# Side-chain substitutions in a minibinder against a phage receiver domain

A surface that mixes aromatic rings with carboxylates asks two things of a binder: the rings offer area to bury, while the acids are costly to shield from water without a polar partner. The site considered here is such a surface, on the cyclic-phosphate processing Receiver domain-containing protein of an unclassified Caudoviricetes phage. The binder has 70 residues. All structures and outcomes are computed from predicted complexes, and none is measured.

Target sequence, possibly one domain of the protein: MALSDYVLFLDDEREPAESLEHAEVARNYWEFVEIIEELGIPRHVAFDHDIGDDYYNGKKCAEYLAERFYDQPWDAKHFTYSIHSQNPVGAENIRAFLENMKRHFANE

Starting binder: SRREFLARLLRIFVREYRELREELGIEEEENPMAAALLAAEDVDEVMAGMSEEEIEEQLERFKREGRRLA

This is the structural model for those sequences.
């Protein structure tokens, strides 16, 4: 699954900033999965952590996304992300996970 | 095809729902089709007997139940 030319904004309530006005929007984990399975891996994801579900949160979304990169490791090098969560522990968990993933694929 | 897409999604959702139920210690499932999917060794065999509409219905049901339980 190659990177697709779109941005995915993950947030249960907020709308993306004007700079991301054409982003696809996922309101929960299930929508995040559906969009990626339909459209492919986005070139950029804007993450929130707290999306209305303690188990299916932004970290779980990042873990699902990483599974897609194991089948297509080249794409991880060109993938970018941002984090707009106001939960500092959740934001750091997402960041640490994704940076570890990108480091892993950089050695491929 | 649309059916192949829906089947791919349902396979993912069944896996996630199995994991959630194990994490929460839930063993019961009242919906017969969902029970068959959750118990199946080969989810694809169960889905082969399902219409596209039945697959869509189960996808919506798993999303609703996953949000409710988690």

At the outset, binder helix 1 runs from target E37 and E38, past V33, W30 and Y29, to the loop bearing Y55 and Y56. Helix 4 meets target W30 and E34. Each candidate is made from the working design, the best so far, and compared with it.

## 1. Positions 16, 56 and 59

The first candidate combines E to V at position 16, E to Q at position 56 and L to I at position 59, and the modelled interface improves. In helix 1, V16 gives up the glutamate's hydrogen bond to target Y29, salt bridge to K60 and contact with W30. It retains contact with target Y29 and Y56, including a backbone hydrogen bond to Y56. Binder F13 now reaches target V33, and binder E23 and L24 reach Y55.

Valine plausibly suits these aromatic neighbours, but the credit cannot be divided, even though binder positions 56 and 59 in helix 4 make no consistent target contact. All three substitutions enter the working design.

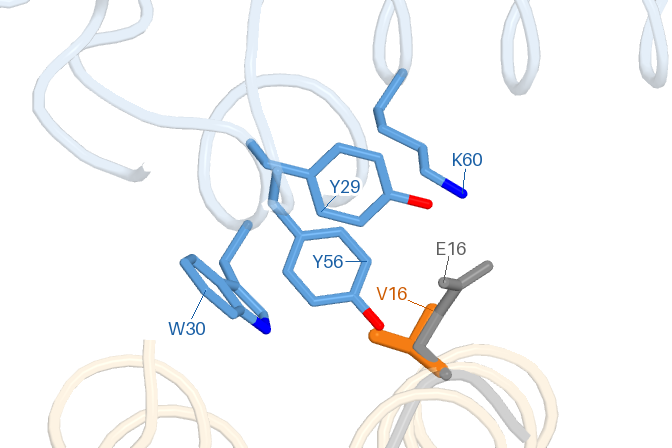
E to V at position 16 beside target Y29, W30, Y56 and K60, with the old side chain gray, the new one orange and target residues blue. Throughout, dashed lines are the polar contacts of just the one model drawn; the text follows the consensus of the predictions, so the two can differ.

## 2. Position 63

With K to N at position 63, computed binding goes down sharply. Binder K63, in helix 4, lies against target W30 and forms a salt bridge with E34, whereas the variant cannot be placed reliably. Asparagine is short and neutral, so it probably supplies neither interaction.

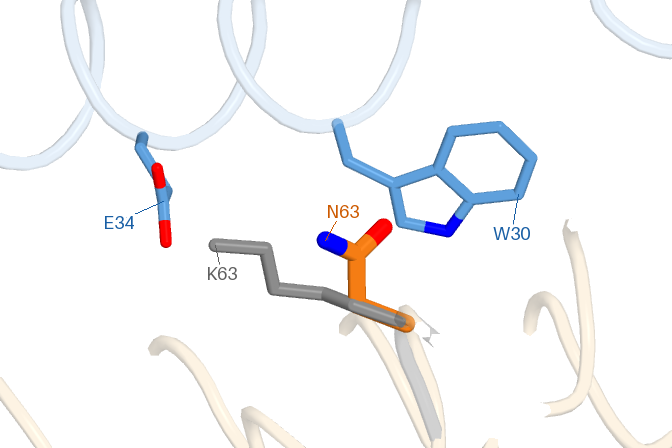
K to N at position 63, overlaid on the earlier pose with target W30 and E34.

## 3. Positions 15, 19 and 63

A candidate carrying R to Y at position 15, E to S at position 19 and K to H at position 63 scores far below the working design. Its binding mode is uncertain. Two salt bridges are at stake, binder R15 with target E67 and binder K63 with target E34, while binder E19 only grazes target Y56. The loss of positive charge is a likely cause, though no substitution is isolated.

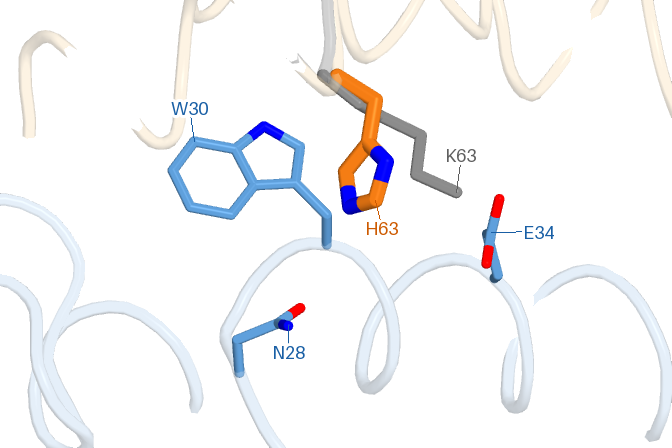
K to H at position 63, overlaid on the earlier pose with target N28, W30 and E34.

## 4. Position 19

E to R at position 19 is disfavored by the calculation. Both side chains make only marginal contact with target Y56, but binder R15 loses its salt bridge to target E67, and binder L24 leaves Y55. An arginine one helical turn from R15 may repel that neighbour and disturb helix 1.

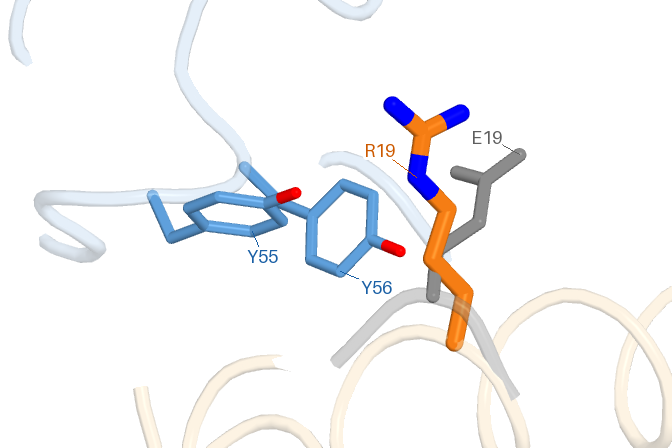
E to R at position 19, with target Y55 and Y56.

## 5. Positions 20, 59 and 67

On combining L to M at position 20, I to Y at position 59 and R to D at position 67, the modelled interface deteriorates greatly. No dependable placement emerges. In the working design, binder L20 rests against target Y55 and Y56, binder R67 rests against W30, and binder I59 has no persistent contact. Aspartate brings negative charge to an acidic site, but the other substitutions may also contribute.

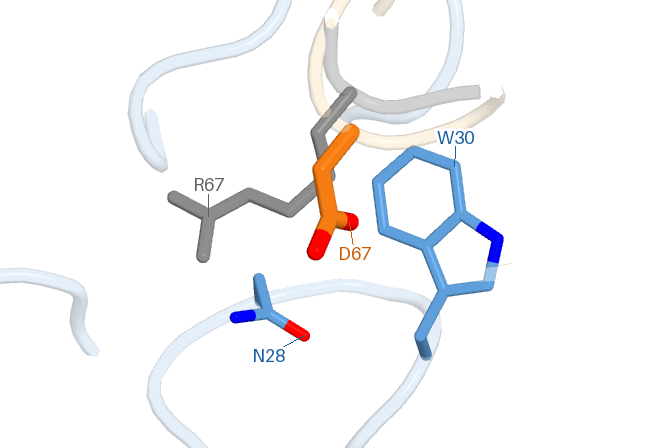
R to D at position 67, overlaid on the earlier pose with target N28 and W30.

## 6. Position 67

R to Y at position 67 is inferior by the score. The binder's arginine in helix 4 lies along target W30, which the tyrosine scarcely reaches. A flexible, cationic side chain appears to fit this indole better than a rigid ring does.

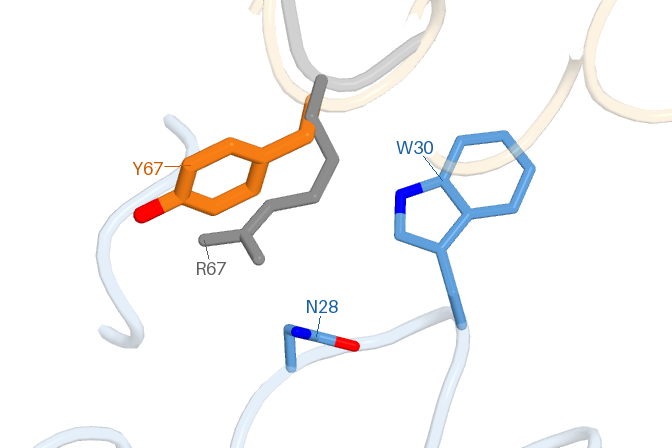
R to Y at position 67, with target N28 and W30.

## 7. Position 63

The substitution K to V at position 63 is strongly disfavored by the calculation. The predicted placement is unreliable. Valine is nonpolar but lacks lysine's reach across target W30 and its charge for E34, which suggests that hydrophobicity alone is insufficient here.

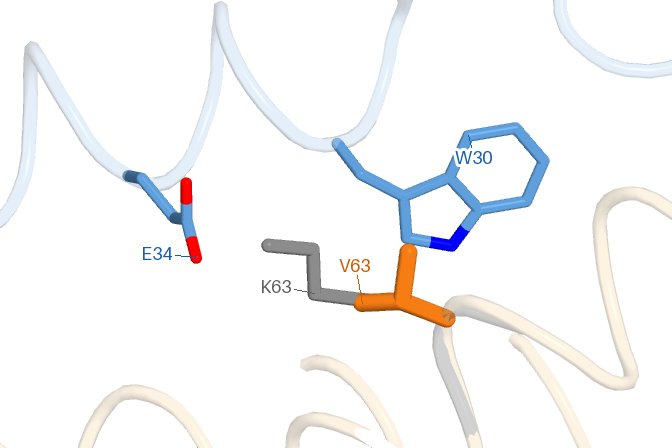
K to V at position 63, overlaid on the earlier pose with target W30 and E34.

## 8. Positions 5, 63 and 67

With F to R at position 5, K to P at position 63 and R to Q at position 67, the candidate scores below the working design. Its position on the target is unresolved. The replaced residues include F5, which covers target E37 and E38, and two that lie against target W30. Proline may also distort helix 4, so any benefit of arginine near the acids cannot be judged.

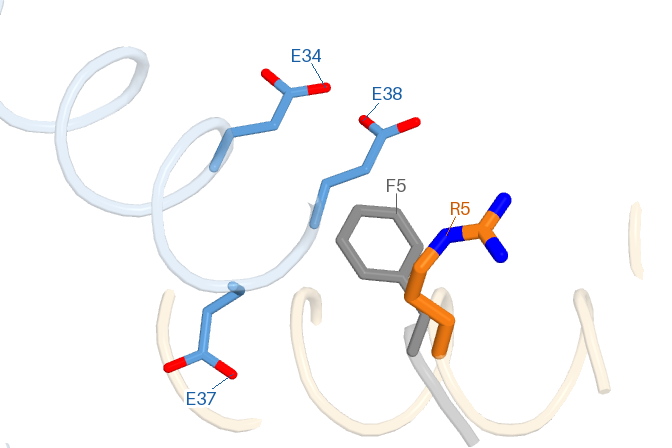
F to R at position 5, with target E34, E37 and E38.

## 9. Position 61

After R to Y at position 61, computed binding goes up markedly. Neither residue at this helix 4 position contacts the target consistently. Binder A70 gains contact with target W30, while binder V16 loses its backbone hydrogen bond to Y56. These shifts do not readily explain so large a gain, although tyrosine may alter how helix 4 sits within the binder. Y61 is carried forward.

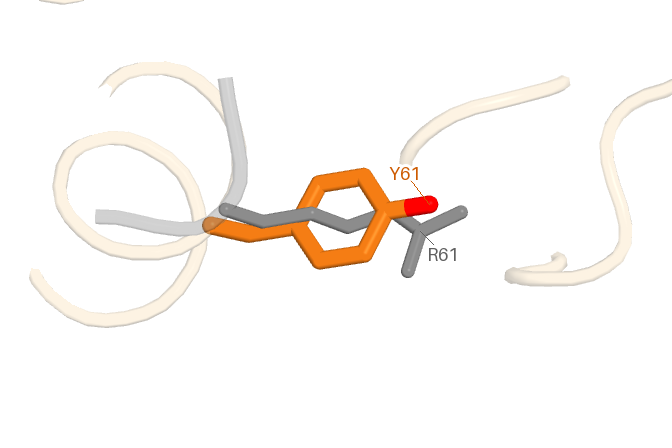
R to Y at position 61, with no target residue near enough to be drawn.

## 10. Positions 13, 67 and 70

Together, F to V at position 13, R to K at position 67 and A to Q at position 70 are far inferior by the score. The model finds no trustworthy arrangement. All three original residues touch target W30. F13 also meets target V33, the terminal A70 meets D53, and R67 now touches N28 and forms a salt bridge with D53. Reshaping this cluster probably spoils the fit, without implicating any one substitution.

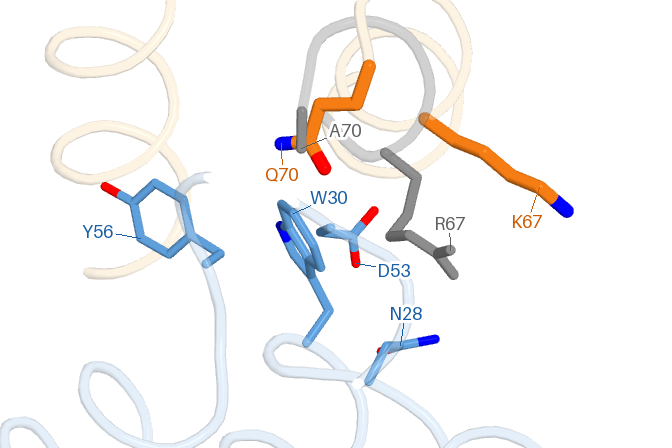
R to K at position 67 and A to Q at position 70, overlaid on the earlier pose with target N28, W30, D53 and Y56.

## 11. Position 70

For A to I at position 70, the modelled interface deteriorates substantially. Isoleucine still touches target W30 and D53, but binder R67 loses close contact with N28 and D53, and binder L9 leaves V33. Binder V16 regains its backbone hydrogen bond to target Y56. The added bulk seems to displace neighbouring contacts.

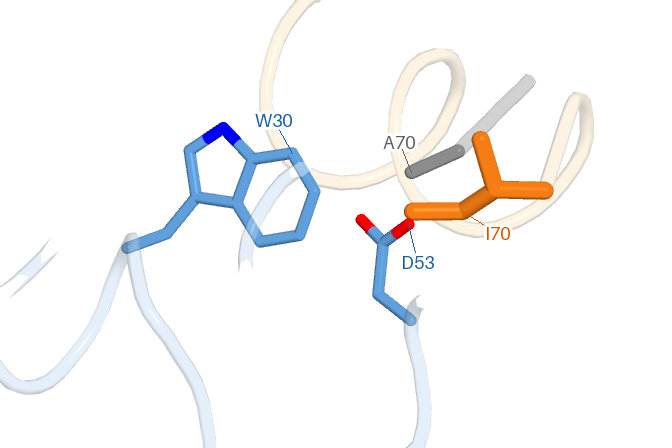
A to I at position 70, with target W30 and D53.

## 12. Position 66

G to L at position 66 scores far below the working design. The glycine, in helix 4, just brushes target W30, and the variant has no well-defined placement. There may be no room for leucine so near the indole.

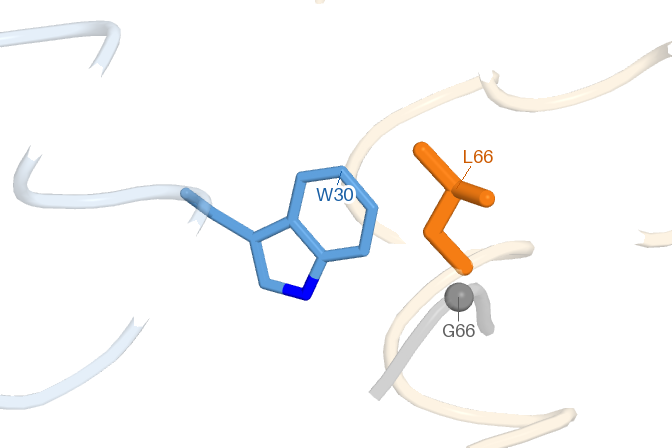
G to L at position 66, with target W30.

## 13. Positions 13, 20 and 70

Computed binding goes down steeply with F to L at position 13, L to F at position 20 and A to N at position 70. The predicted orientation is doubtful. The substitutions remove a ring from beside target W30 and V33, add one beside Y56, and enlarge the residue facing W30 and D53. Any of these could upset the fit.

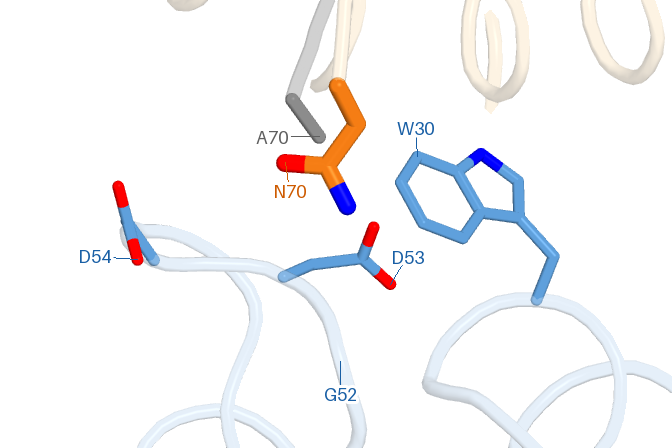
A to N at position 70, overlaid on the earlier pose with target W30, G52, D53 and D54.

## 14. Position 16

V to I at position 16 is heavily disfavored by the calculation. In the working design, valine touches target Y29, W30 and Y56, whereas isoleucine keeps only the tyrosines. Binder L9 and I12 both leave target V33, and binder E19 loses a hydrogen bond it now makes to Y56. One extra carbon may be enough to lever helix 1 out of position.

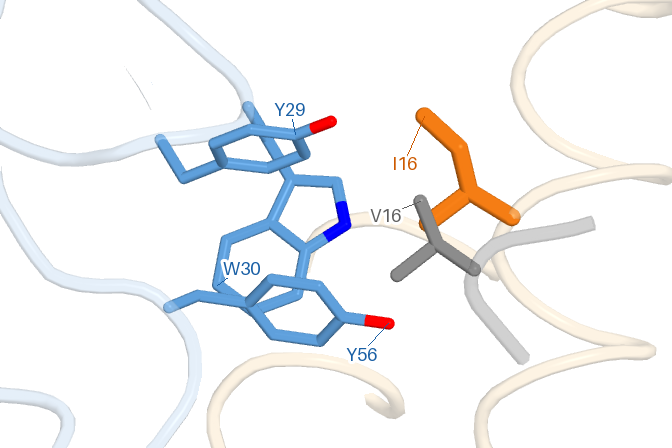
V to I at position 16, with target Y29, W30 and Y56.

## 15. Position 8

R to N at position 8 proves far inferior by the score. The helix 1 arginine lies against target E37, forms a salt bridge with its side chain and donates a hydrogen bond to its backbone. Asparagine hardly reaches E37, presumably being too short, and has no charge to offer. Binder A70 also leaves target W30, and the return of the backbone hydrogen bond between binder V16 and target Y56 does not compensate.

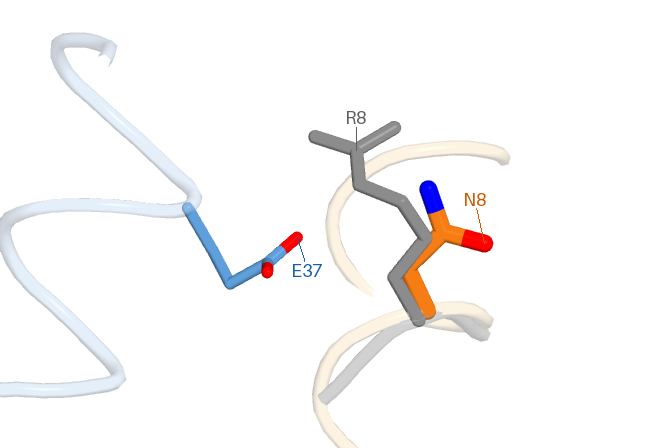
R to N at position 8, with target E37.

## 16. Position 58

With Q to E at position 58, the modelled interface improves. This helix 4 position has no sustained target contact before or after, and the only new contact is between binder F13 and target E34. The effect is probably indirect, and the contacts leave its cause open. E58 joins the working design.

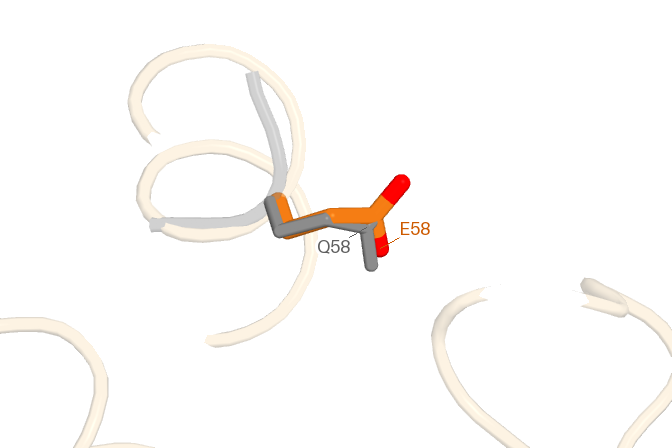
Q to E at position 58, with no target residue near enough to be drawn.

## 17. Position 63

The candidate with K to A at position 63 scores far below the working design. Alanine still touches target W30 but loses both the contact and the salt bridge with E34. Binder F13 also leaves E34, and binder E19 loses its hydrogen bond to target Y56. Binder E60 no longer sits near the like charge of target E34, and binder V16 recovers its backbone hydrogen bond, but neither offsets the losses. As with asparagine and valine, the missing long, charged side chain is the likely cause.

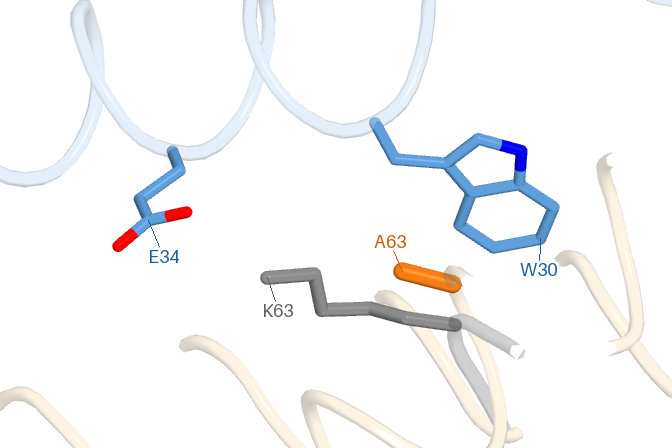
K to A at position 63, with target W30 and E34.

## 18. Positions 12, 15 and 63

When I to T at position 12, R to P at position 15 and K to L at position 63 are combined, computed binding goes down by a wide margin. The complex cannot be modelled with confidence. Threonine offers less nonpolar surface to target V33 and E37, proline may kink helix 1, and the cationic partners of target E67 and E34 are both removed. These effects cannot be separated.

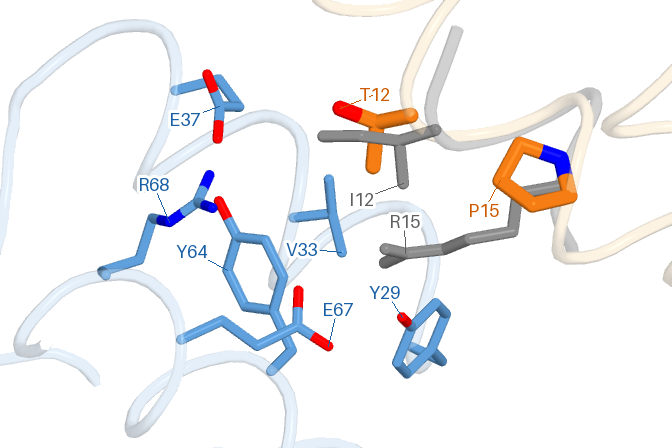
I to T at position 12 and R to P at position 15, overlaid on the earlier pose with target Y29, V33, E37, Y64, E67 and R68.

## The resulting design

Candidate 16 is the best overall. It carries V16, Q56, E58, I59 and Y61, scores far above the starting binder, and has a confidently predicted interface.

Final binder: SRREFLARLLRIFVRVYRELREELGIEEEENPMAAALLAAEDVDEVMAGMSEEEIQEEIEYFKREGRRLA

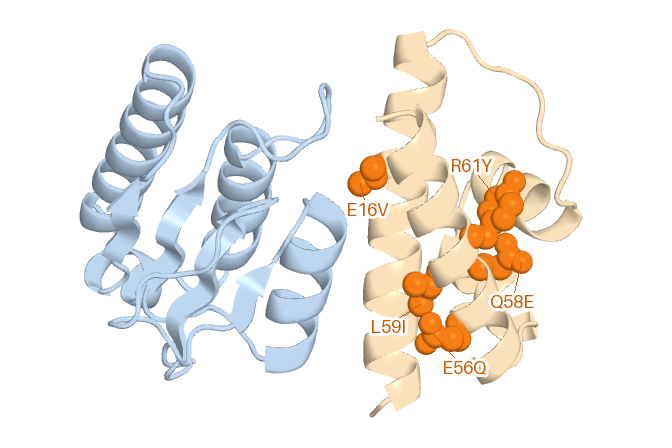
The final complex, with the target pale blue, the binder pale orange and side chains that differ from the start as orange spheres.

## What the predictions favor at this site

The predictions favor long, positively charged binder side chains opposite the target's acids: R8 at E37, K63 at E34 and R67 at D53, the last two also lying against W30. Single substitutions support each of these. Binder R15 pairs with target E67, but is never varied alone.

Between these charges, the calculation favors closely fitted nonpolar residues. Binder V16 sits among target Y29, W30 and Y56, and binder F13 spans W30, V33 and E34. Binder F5, L9 and I12 cover the stretch from target V33 to E38, while L20, E23 and L24 meet Y55, although their individual contributions are untested. Binder E19, which hydrogen-bonds to target Y56, is preferred to arginine.

The changes to avoid, by these predictions, are removing the charges at binder positions 8, 63 and 67 and adding bulk near target W30, where V16, G66 and A70 each outscore a larger replacement. Binder Y61 and E58 are favored without steady target contact, so positions outside the interface also merit attention.